Interviewer: How does an antibody grip a site where acidic side chains lie among aromatic rings and arginines? That is the problem posed by this DUF4258 domain-containing protein from Micromonosporaceae.

The target sequence is: MPELWPEGTEWDDGNFGHATAHGISADEIDQVIANGPVYRRNKRGRSADYLALGTTDGGRRVVVAVEWRPATRRVRPITAWEEGQ

The starting antibody Fv is: VH: DVQLQESGPSLVKPSQTLSLTCSVTGDSITSDFWSWIRKFPGNRLEYMGYVSYKGGTLYNPSLKSRISITRDTSKNQYYLDLNSVTTEDTATYYCANIGKGYWGQGTLVTVSA VL: DIVLTQSPATLSVTPGNSVSLSCRASQSVDDFLHWYQQKSHESPRLLIKYATQSMSGIPSRFSGSGSGTDFTLSINSVETEDFGMYFCQQDKNPPYTFGGGTKLEIK

This is the structural model for those sequences.
Amino acid sequence: MPELWPEGTEWDDGNFGHATAHGISADEIDQVIANGPVYRRNKRGRSADYLALGTTDGGRRVVVAVEWRPATRRVRPITAWEEGQ
Amino acid sequence: DVQLQESGPSLVKPSQTLSLTCSVTGDSITSDFWSWIRKFPGNRLEYMGYVSYKGGTLYNPSLKSRISITRDTSKNQYYLDLNSVTTEDTATYYCANIGKGYWGQGTLVTVSA
Amino acid sequence: DIVLTQSPATLSVTPGNSVSLSCRASQSVDDFLHWYQQKSHESPRLLIKYATQSMSGIPSRFSGSGSGTDFTLSINSVETEDFGMYFCQQDKNPPYTFGGGTKLEIK
């Protein structure tokens, strides 16, 4: 499995609303990425390259679909949901 | 409901700074991204830039040396300053939350000697 | 910057007929392509988000399709209130860009 070592998240006007639409805040998504999640490849043909599976600081188990941004070494969150949803 | 309202002068002389205010109600400007867009005569739309929920900015490179977007979180307002305007900056200016599709009514700014 | 090219520039249609408006991106924007309507003296109105998702309150005669670089807005049985400008807009990568627009006018 490829390991990602992102330097953080990348937020812009295009992904902020889409990624936070399912009750996981941008700060919670940042926490998941910072807390060393497990990365798995997403299905081919999807805009998000990877799924990041991890936890928030408050213990919520969250999956974040992310686009890898090699030029900045950041992940761009596309959508997120609590595990089991 | 989220509402955005532009305010500022409708006439600006060339070489001056165009300054506009967007007043936001129904949401906090610290919770989202807030943008300025302009529409030229002839219906061409141009994305000018945003201020992020954390106060960072991104500007269209075509405007980078002339544009500044700032905010005042205590007033729940954000601002556009466009320096050294010419008649080519005559346009209708909109503030917007483009991700959610909320737009102000727009304000026409004419740059004329 | 990602260039969005809309065609045709002007589309003349008799009310009751159906039309399709094209938007092509210079590189893939995935499904981060949105459609706006703007009538004279009004703010842009978001019709379709993420290529295919109609906004609440938008008449069912409006639909969006496509992904990647080729996108279409379809209006089934155009009504007189539909005349105006239509823009596509991408928010895959900043700075965001708009297409040049299609003017829908009465034939």

Designer: Carboxylates need polar partners to replace the water they lose on burial, while rings need surfaces to rest against. All structures and binding outcomes discussed here come from a prediction model, not from measurement. With each chain numbered sequentially, both antibody chains meet over the target's Trp11 to Gly14 loop. The heavy chain also covers target Phe16, and the light chain reaches target His18, Glu67, Arg76 and Ile78.

Interviewer: What does light-chain Y50Q do?

Designer: It is predicted to weaken binding. In the parent sequence, this CDR-L2 tyrosine rests against target His18. Glutamine may be a poor substitute for a flat ring, but the design has no reliable pose to confirm that.

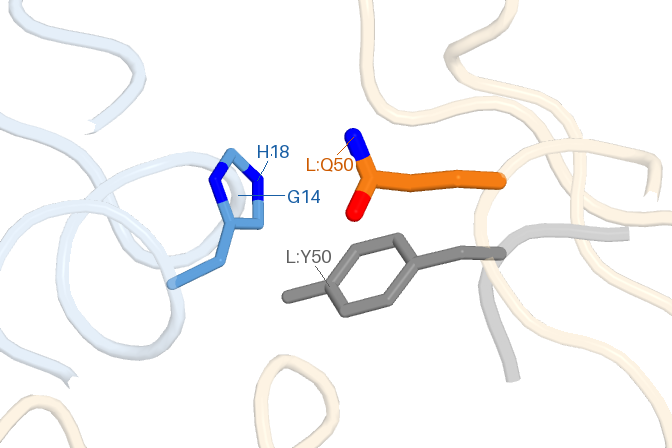
Light-chain Y50Q near target Gly14 and His18, with the old side chain gray, the new one orange and target residues blue. In every panel, a dashed line is a polar contact in that particular model; the text follows the consensus of the predictions, so the two can differ.

Interviewer: And heavy-chain D32V with F33K?

Designer: Predicted affinity decreases. In CDR-H1, Asp32 touches target Phe16, while Phe33 spans target Trp11, Asp12, Asp13 and Phe16. Losing that broad ring is a plausible cost, though the new pose is uncertain and neither mutation is isolated.

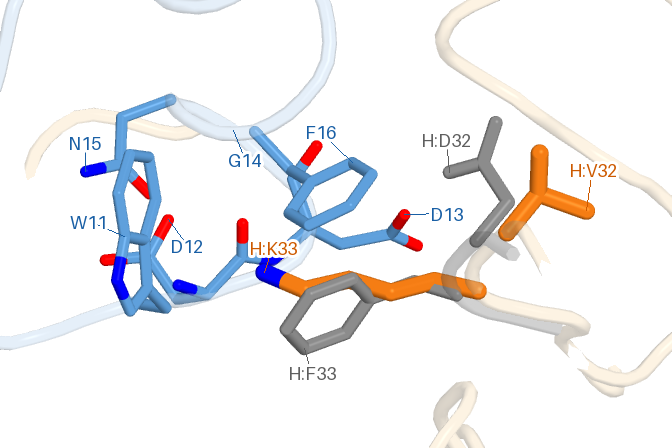
Heavy-chain D32V and F33K laid onto the parent's pose, beside target Trp11 through Phe16.

Interviewer: What about heavy-chain I98L with light-chain Y96F?

Designer: Predicted affinity stays about level, so neither is kept. Light-chain Phe96 still lies against the target loop but lacks tyrosine's hydrogen bonds to target Asp12 and the Gly14 backbone. Heavy-chain Leu98 makes a backbone hydrogen bond to target Asp13, where isoleucine only made packing contact, which may compensate.

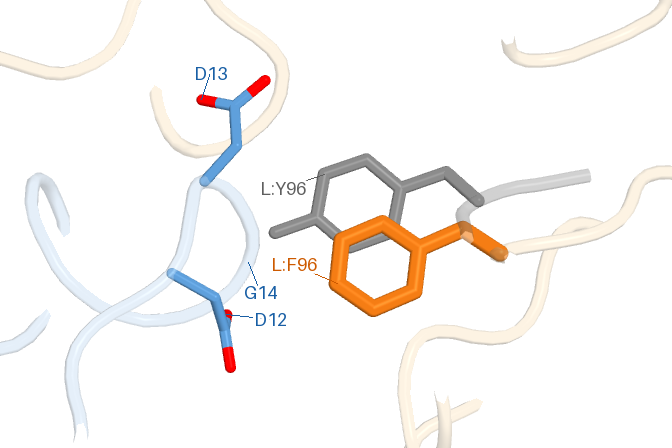
Light-chain Y96F beside target Asp12, Asp13 and Gly14.

Interviewer: How does light-chain D30E fare?

Designer: The mutation is predicted to weaken binding. Asp30 in CDR-L1 sits against target Ser47, close to the negative charge of target Glu67. A longer acid might worsen that repulsion, but its placement is too uncertain to tell.

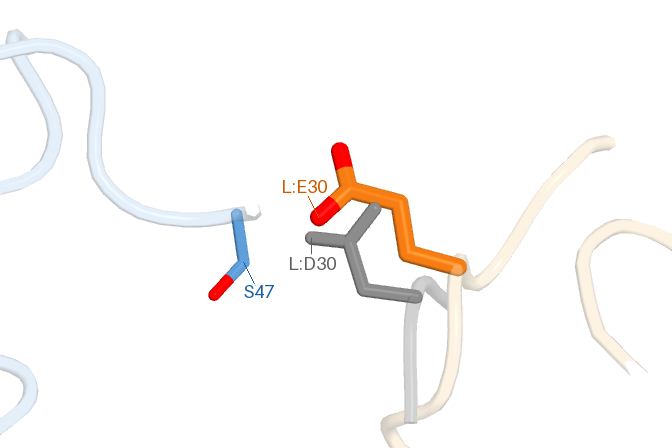
Light-chain D30E laid onto the parent's pose, near target Ser47.

Interviewer: And light-chain F32L?

Designer: Predicted affinity falls, so the starting sequence remains the parent. This CDR-L1 phenylalanine contacts target Ile78. Leucine is also hydrophobic, so ring size or shape may matter, although no dependable pose emerges.

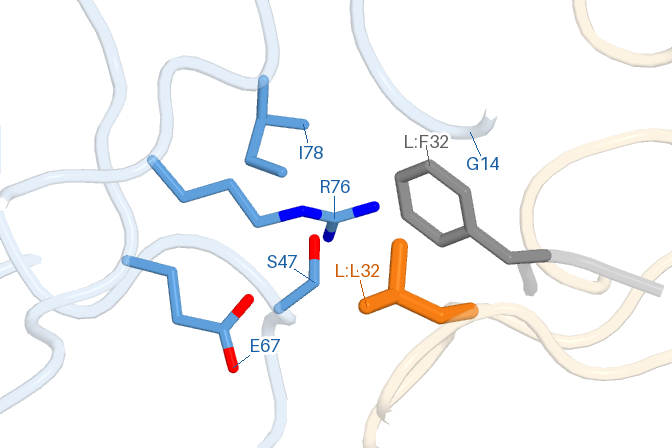
Light-chain F32L among target Gly14, Ser47, Glu67, Arg76 and Ile78.

Interviewer: What happens with heavy-chain G99S and light-chain D91H?

Designer: Predicted affinity increases greatly, and this design becomes the parent sequence. In CDR-L3, Asp91 touched target Gly14 and made a backbone hydrogen bond to target Arg76. His91 instead hydrogen-bonds to both the side chain and backbone of target Asp13, while contacting Gly14. Heavy-chain Tyr47 and Ile98 give up their contacts with that aspartate.

Replacing an acid with a hydrogen-bond donor beside an acidic loop is the likeliest explanation, since heavy-chain position 99 only grazes the target before and after. Still, the two mutations arrive together.

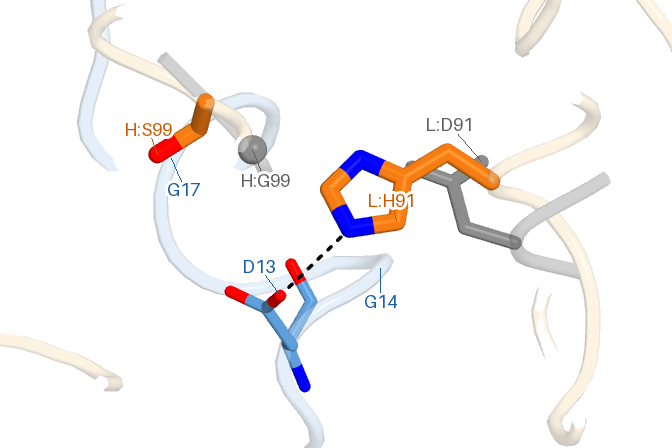
Light-chain D91H and heavy-chain G99S near target Asp13, Gly14 and Gly17.

Interviewer: What about heavy-chain Y50H and S99T with light-chain Y96P?

Designer: Together they are predicted to weaken binding sharply. Proline removes light-chain Tyr96's hydrogen bonds to target Asp12 and the backbone of Asp13 and Gly14. Heavy-chain His50 keeps only the first of tyrosine's contacts with target Asp12 and Asp13, while heavy-chain Thr99 gains contact with Asp13. I suspect the lost CDR-L3 ring and its bonds, but cannot separate the three mutations.

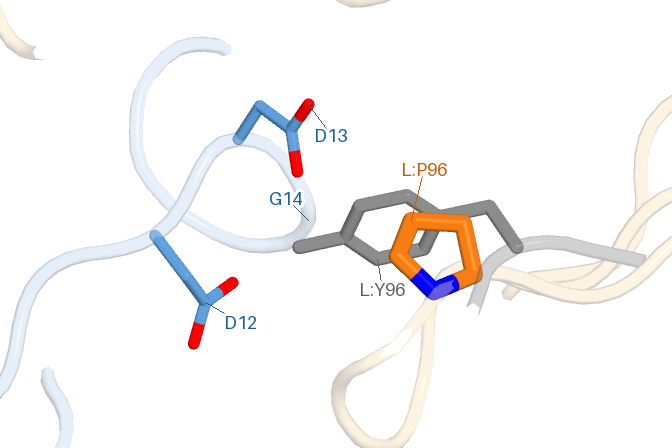
Light-chain Y96P beside target Asp12, Asp13 and Gly14.

Interviewer: And heavy-chain L58E?

Designer: It is predicted to strengthen binding and is carried forward. Leucine at this CDR-H2 position has no consistent target contact, and glutamate merely brushes target Asp12. An unfavorable approach between heavy-chain Asp32 and target Asp13 disappears, but the contacts do not clearly explain the gain.

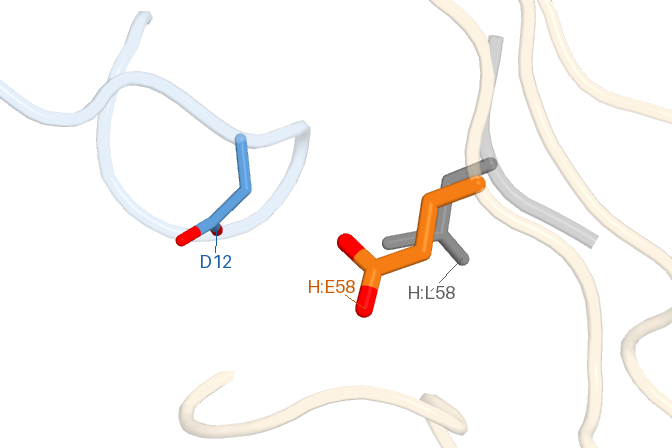
Heavy-chain L58E near target Asp12.

Interviewer: What comes of heavy-chain F33Y and S99N with light-chain K92R?

Designer: Predicted binding is essentially unchanged, and the parent sequence stays. Heavy-chain Tyr33 keeps the ring's contacts except for target Trp11, and heavy-chain Asn99 remains peripheral. Light-chain Arg92 preserves lysine's salt bridge to target Glu67 and backbone hydrogen bond to target Arg76, along with its closeness to that arginine's positive charge. Similar chemistry seems to do a similar job.

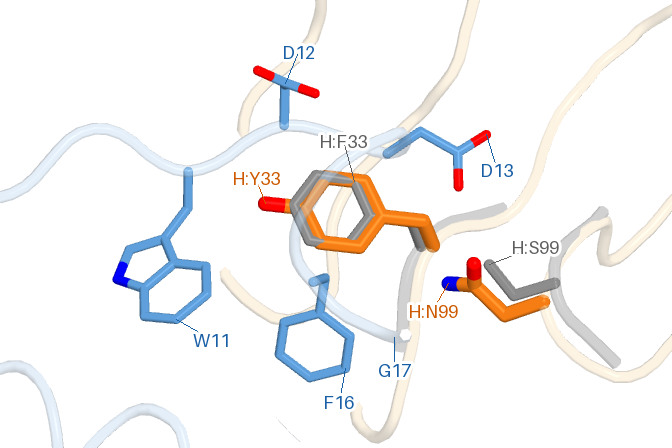
Heavy-chain F33Y and S99N near target Trp11, Asp12, Asp13, Phe16 and Gly17.

Interviewer: How about light-chain D31E?

Designer: Predicted affinity holds steady, and the design is not adopted. Either acid at this CDR-L1 position hydrogen-bonds to target His18, so the extra length appears to add nothing.

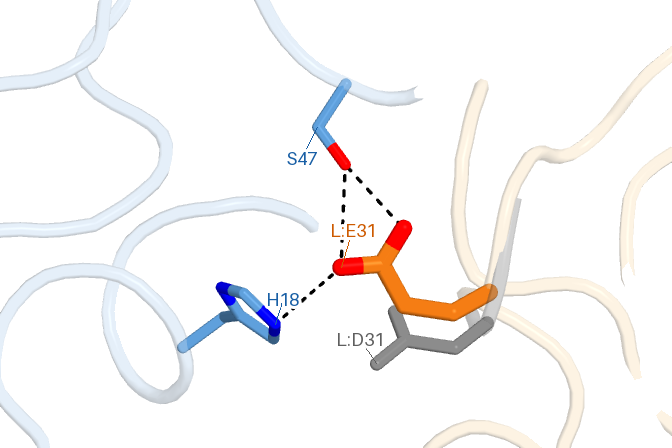
Light-chain D31E beside target His18 and Ser47.

Interviewer: And heavy-chain E58G and S99I with light-chain H91N?

Designer: Predicted affinity decreases steeply. Light-chain Asn91 keeps the hydrogen bond to target Asp13's backbone but loses the one to its side chain, and heavy-chain Ser35 also loses its bond to that residue. Heavy-chain positions 58 and 99 lose their faint contacts. A carboxylate left short of partners could explain the drop, though removing the beneficial heavy-chain Glu58 may contribute.

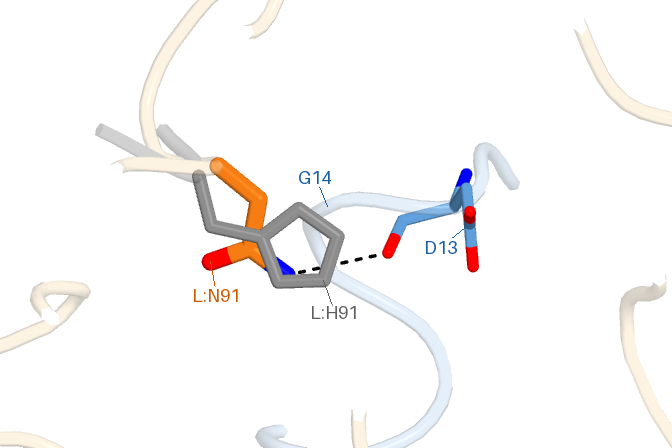
Light-chain H91N beside target Asp13 and Gly14.

Interviewer: What about heavy-chain F33Y and Y50N with light-chain D31E?

Designer: This design is predicted to strengthen binding, and all three mutations enter the parent sequence. Heavy-chain Tyr50 lay against target Asp12 and Asp13, whereas Asn50 hardly reaches Asp13. Heavy-chain Tyr33 loses target Trp11, and light-chain Glu31 now only skims target His18 and Ser47, without a hydrogen bond. These thinner contacts do not explain the gain. The other two mutations appeared in neutral designs, which points tentatively to Y50N or to the combination.

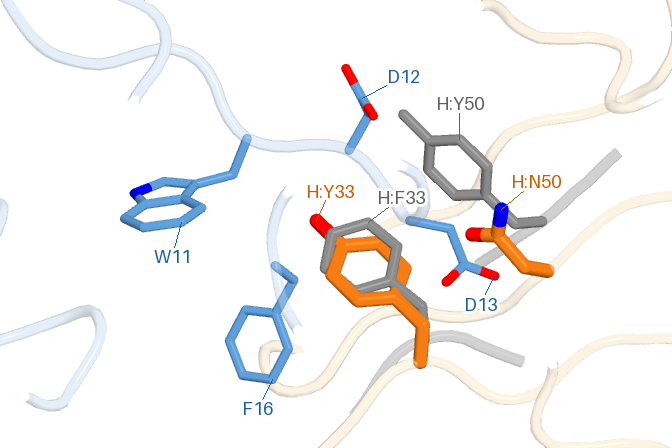
Heavy-chain F33Y and Y50N near target Trp11, Asp12, Asp13 and Phe16.

Interviewer: How does heavy-chain D32M with light-chain F32L fare?

Designer: The pair is predicted to weaken binding greatly. Light-chain Phe32 now spans target Gly14, His18 and Ile78, but leucine retains only His18. Heavy-chain Met32 makes less contact with target Phe16 than aspartate did, and heavy-chain Ser35 loses its bond to target Asp13. Since F32L was unfavorable alone, the missing ring probably accounts for part of this.

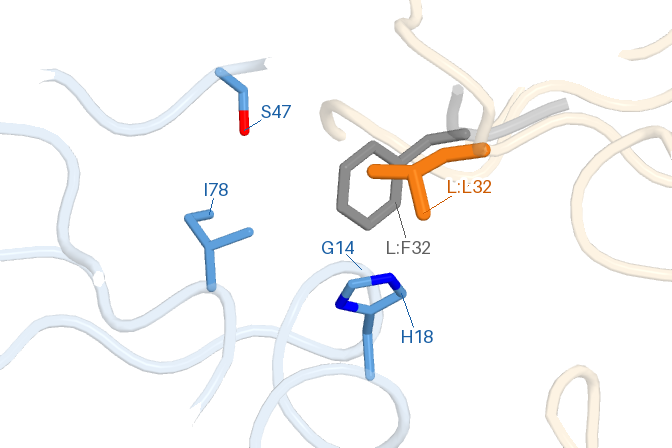
Light-chain F32L among target Gly14, His18, Ser47 and Ile78.

Interviewer: And the reversion, heavy-chain Y33F?

Designer: There is no appreciable change in predicted affinity, so tyrosine stays. Both rings cover target Asp12, Asp13 and Phe16, suggesting that the hydroxyl is dispensable.

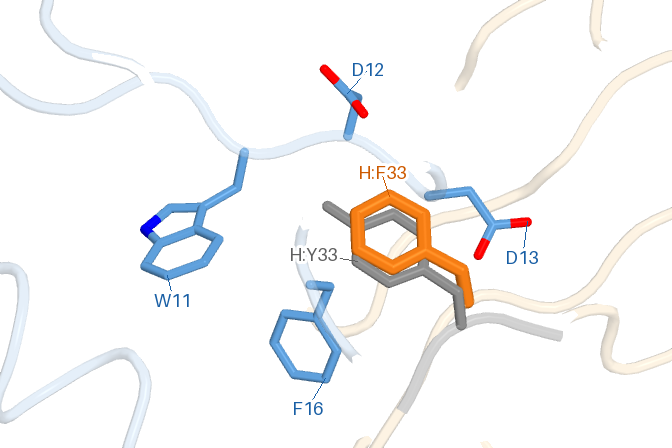
Heavy-chain Y33F beside target Trp11, Asp12, Asp13 and Phe16.

Interviewer: What do light-chain Y50F and H91F do?

Designer: They bring a large decrease in predicted affinity. Light-chain Phe50 keeps target His18 and adds target Ser47 and Ile78. Light-chain Phe91 touches target Gly14 and makes a backbone hydrogen bond to target Arg76, but loses both of histidine's bonds to target Asp13. Heavy-chain Ser35 also releases that aspartate, though heavy-chain Tyr47 bonds to it again. A ring without polar atoms seems unable to replace histidine, although the mutation is not isolated.

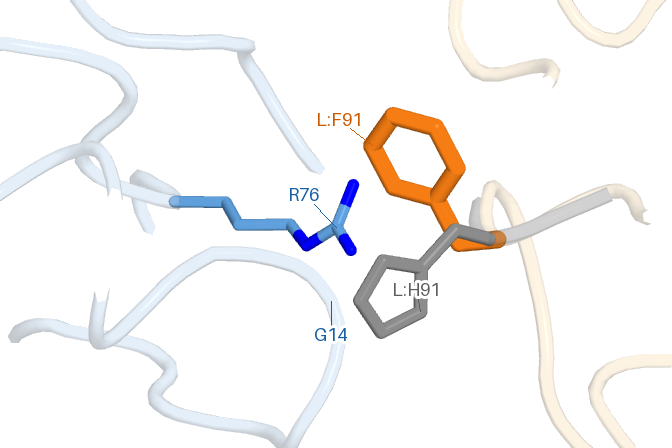
Light-chain H91F near target Gly14 and Arg76, with the parent antibody laid onto the new pose.

Interviewer: And heavy-chain Y33W with light-chain Y50N?

Designer: Binding is predicted to be much weaker. Heavy-chain Trp33 keeps tyrosine's contacts and adds target Trp11, but neighboring Asp32 loses target Phe16. Light-chain Asn50 no longer contacts target His18. That fits the earlier glutamine result and suggests a ring is needed there, though tryptophan's bulk may also cost something.

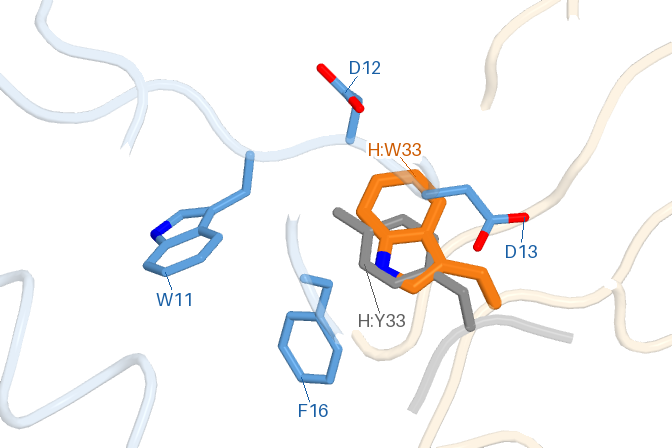
Heavy-chain Y33W beside target Trp11, Asp12, Asp13 and Phe16.

Interviewer: Which design comes out best overall?

Designer: The one carrying heavy-chain F33Y, Y50N, L58E and G99S with light-chain D31E and D91H. Its predicted affinity is far higher than the start's, and its interface is modelled with confidence.

Its sequence is: VH: DVQLQESGPSLVKPSQTLSLTCSVTGDSITSDYWSWIRKFPGNRLEYMGNVSYKGGTEYNPSLKSRISITRDTSKNQYYLDLNSVTTEDTATYYCANISKGYWGQGTLVTVSA VL: DIVLTQSPATLSVTPGNSVSLSCRASQSVDEFLHWYQQKSHESPRLLIKYATQSMSGIPSRFSGSGSGTDFTLSINSVETEDFGMYFCQQHKNPPYTFGGGTKLEIK

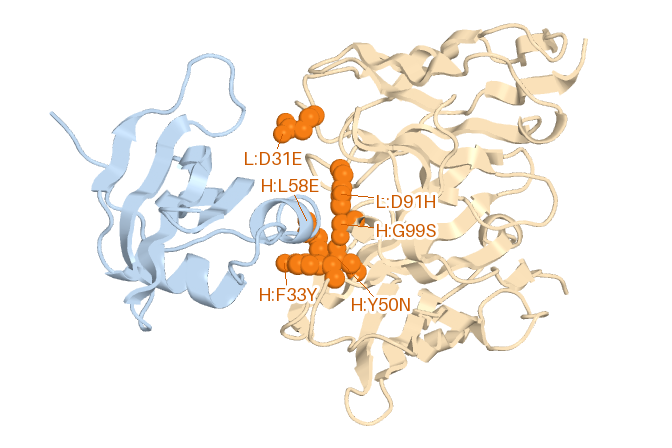
The whole final complex, with the target pale blue, the antibody pale orange and side chains that differ from the start as orange spheres.

Interviewer: So what does this target want from a binder?

Designer: The predictions favor hydrogen-bond partners around the target's acidic loop: light-chain His91 and heavy-chain Ser35 for target Asp13, and light-chain Tyr96 for target Asp12 and the loop backbone, though phenylalanine at 96 is tolerated in one pairing. Around that center they favor rings: phenylalanine or tyrosine at heavy-chain 33 against target Phe16, light-chain Phe32 against target Ile78, and light-chain Tyr50 against target His18. Heavy-chain Tyr53 also covers target Phe16 but is never varied. Lysine or arginine at light-chain 92 pairs with target Glu67. Heavy-chain Glu58 and, less certainly, Asn50 are favored for reasons the contacts leave open.

The predictions argue against stripping the rings from light-chain 32 and 50 or lengthening light-chain Asp30. From combined mutations only, they also disfavor lysine at heavy-chain 33, proline at light-chain 96, and replacements for light-chain His91 that give up its bond to the carboxylate of target Asp13.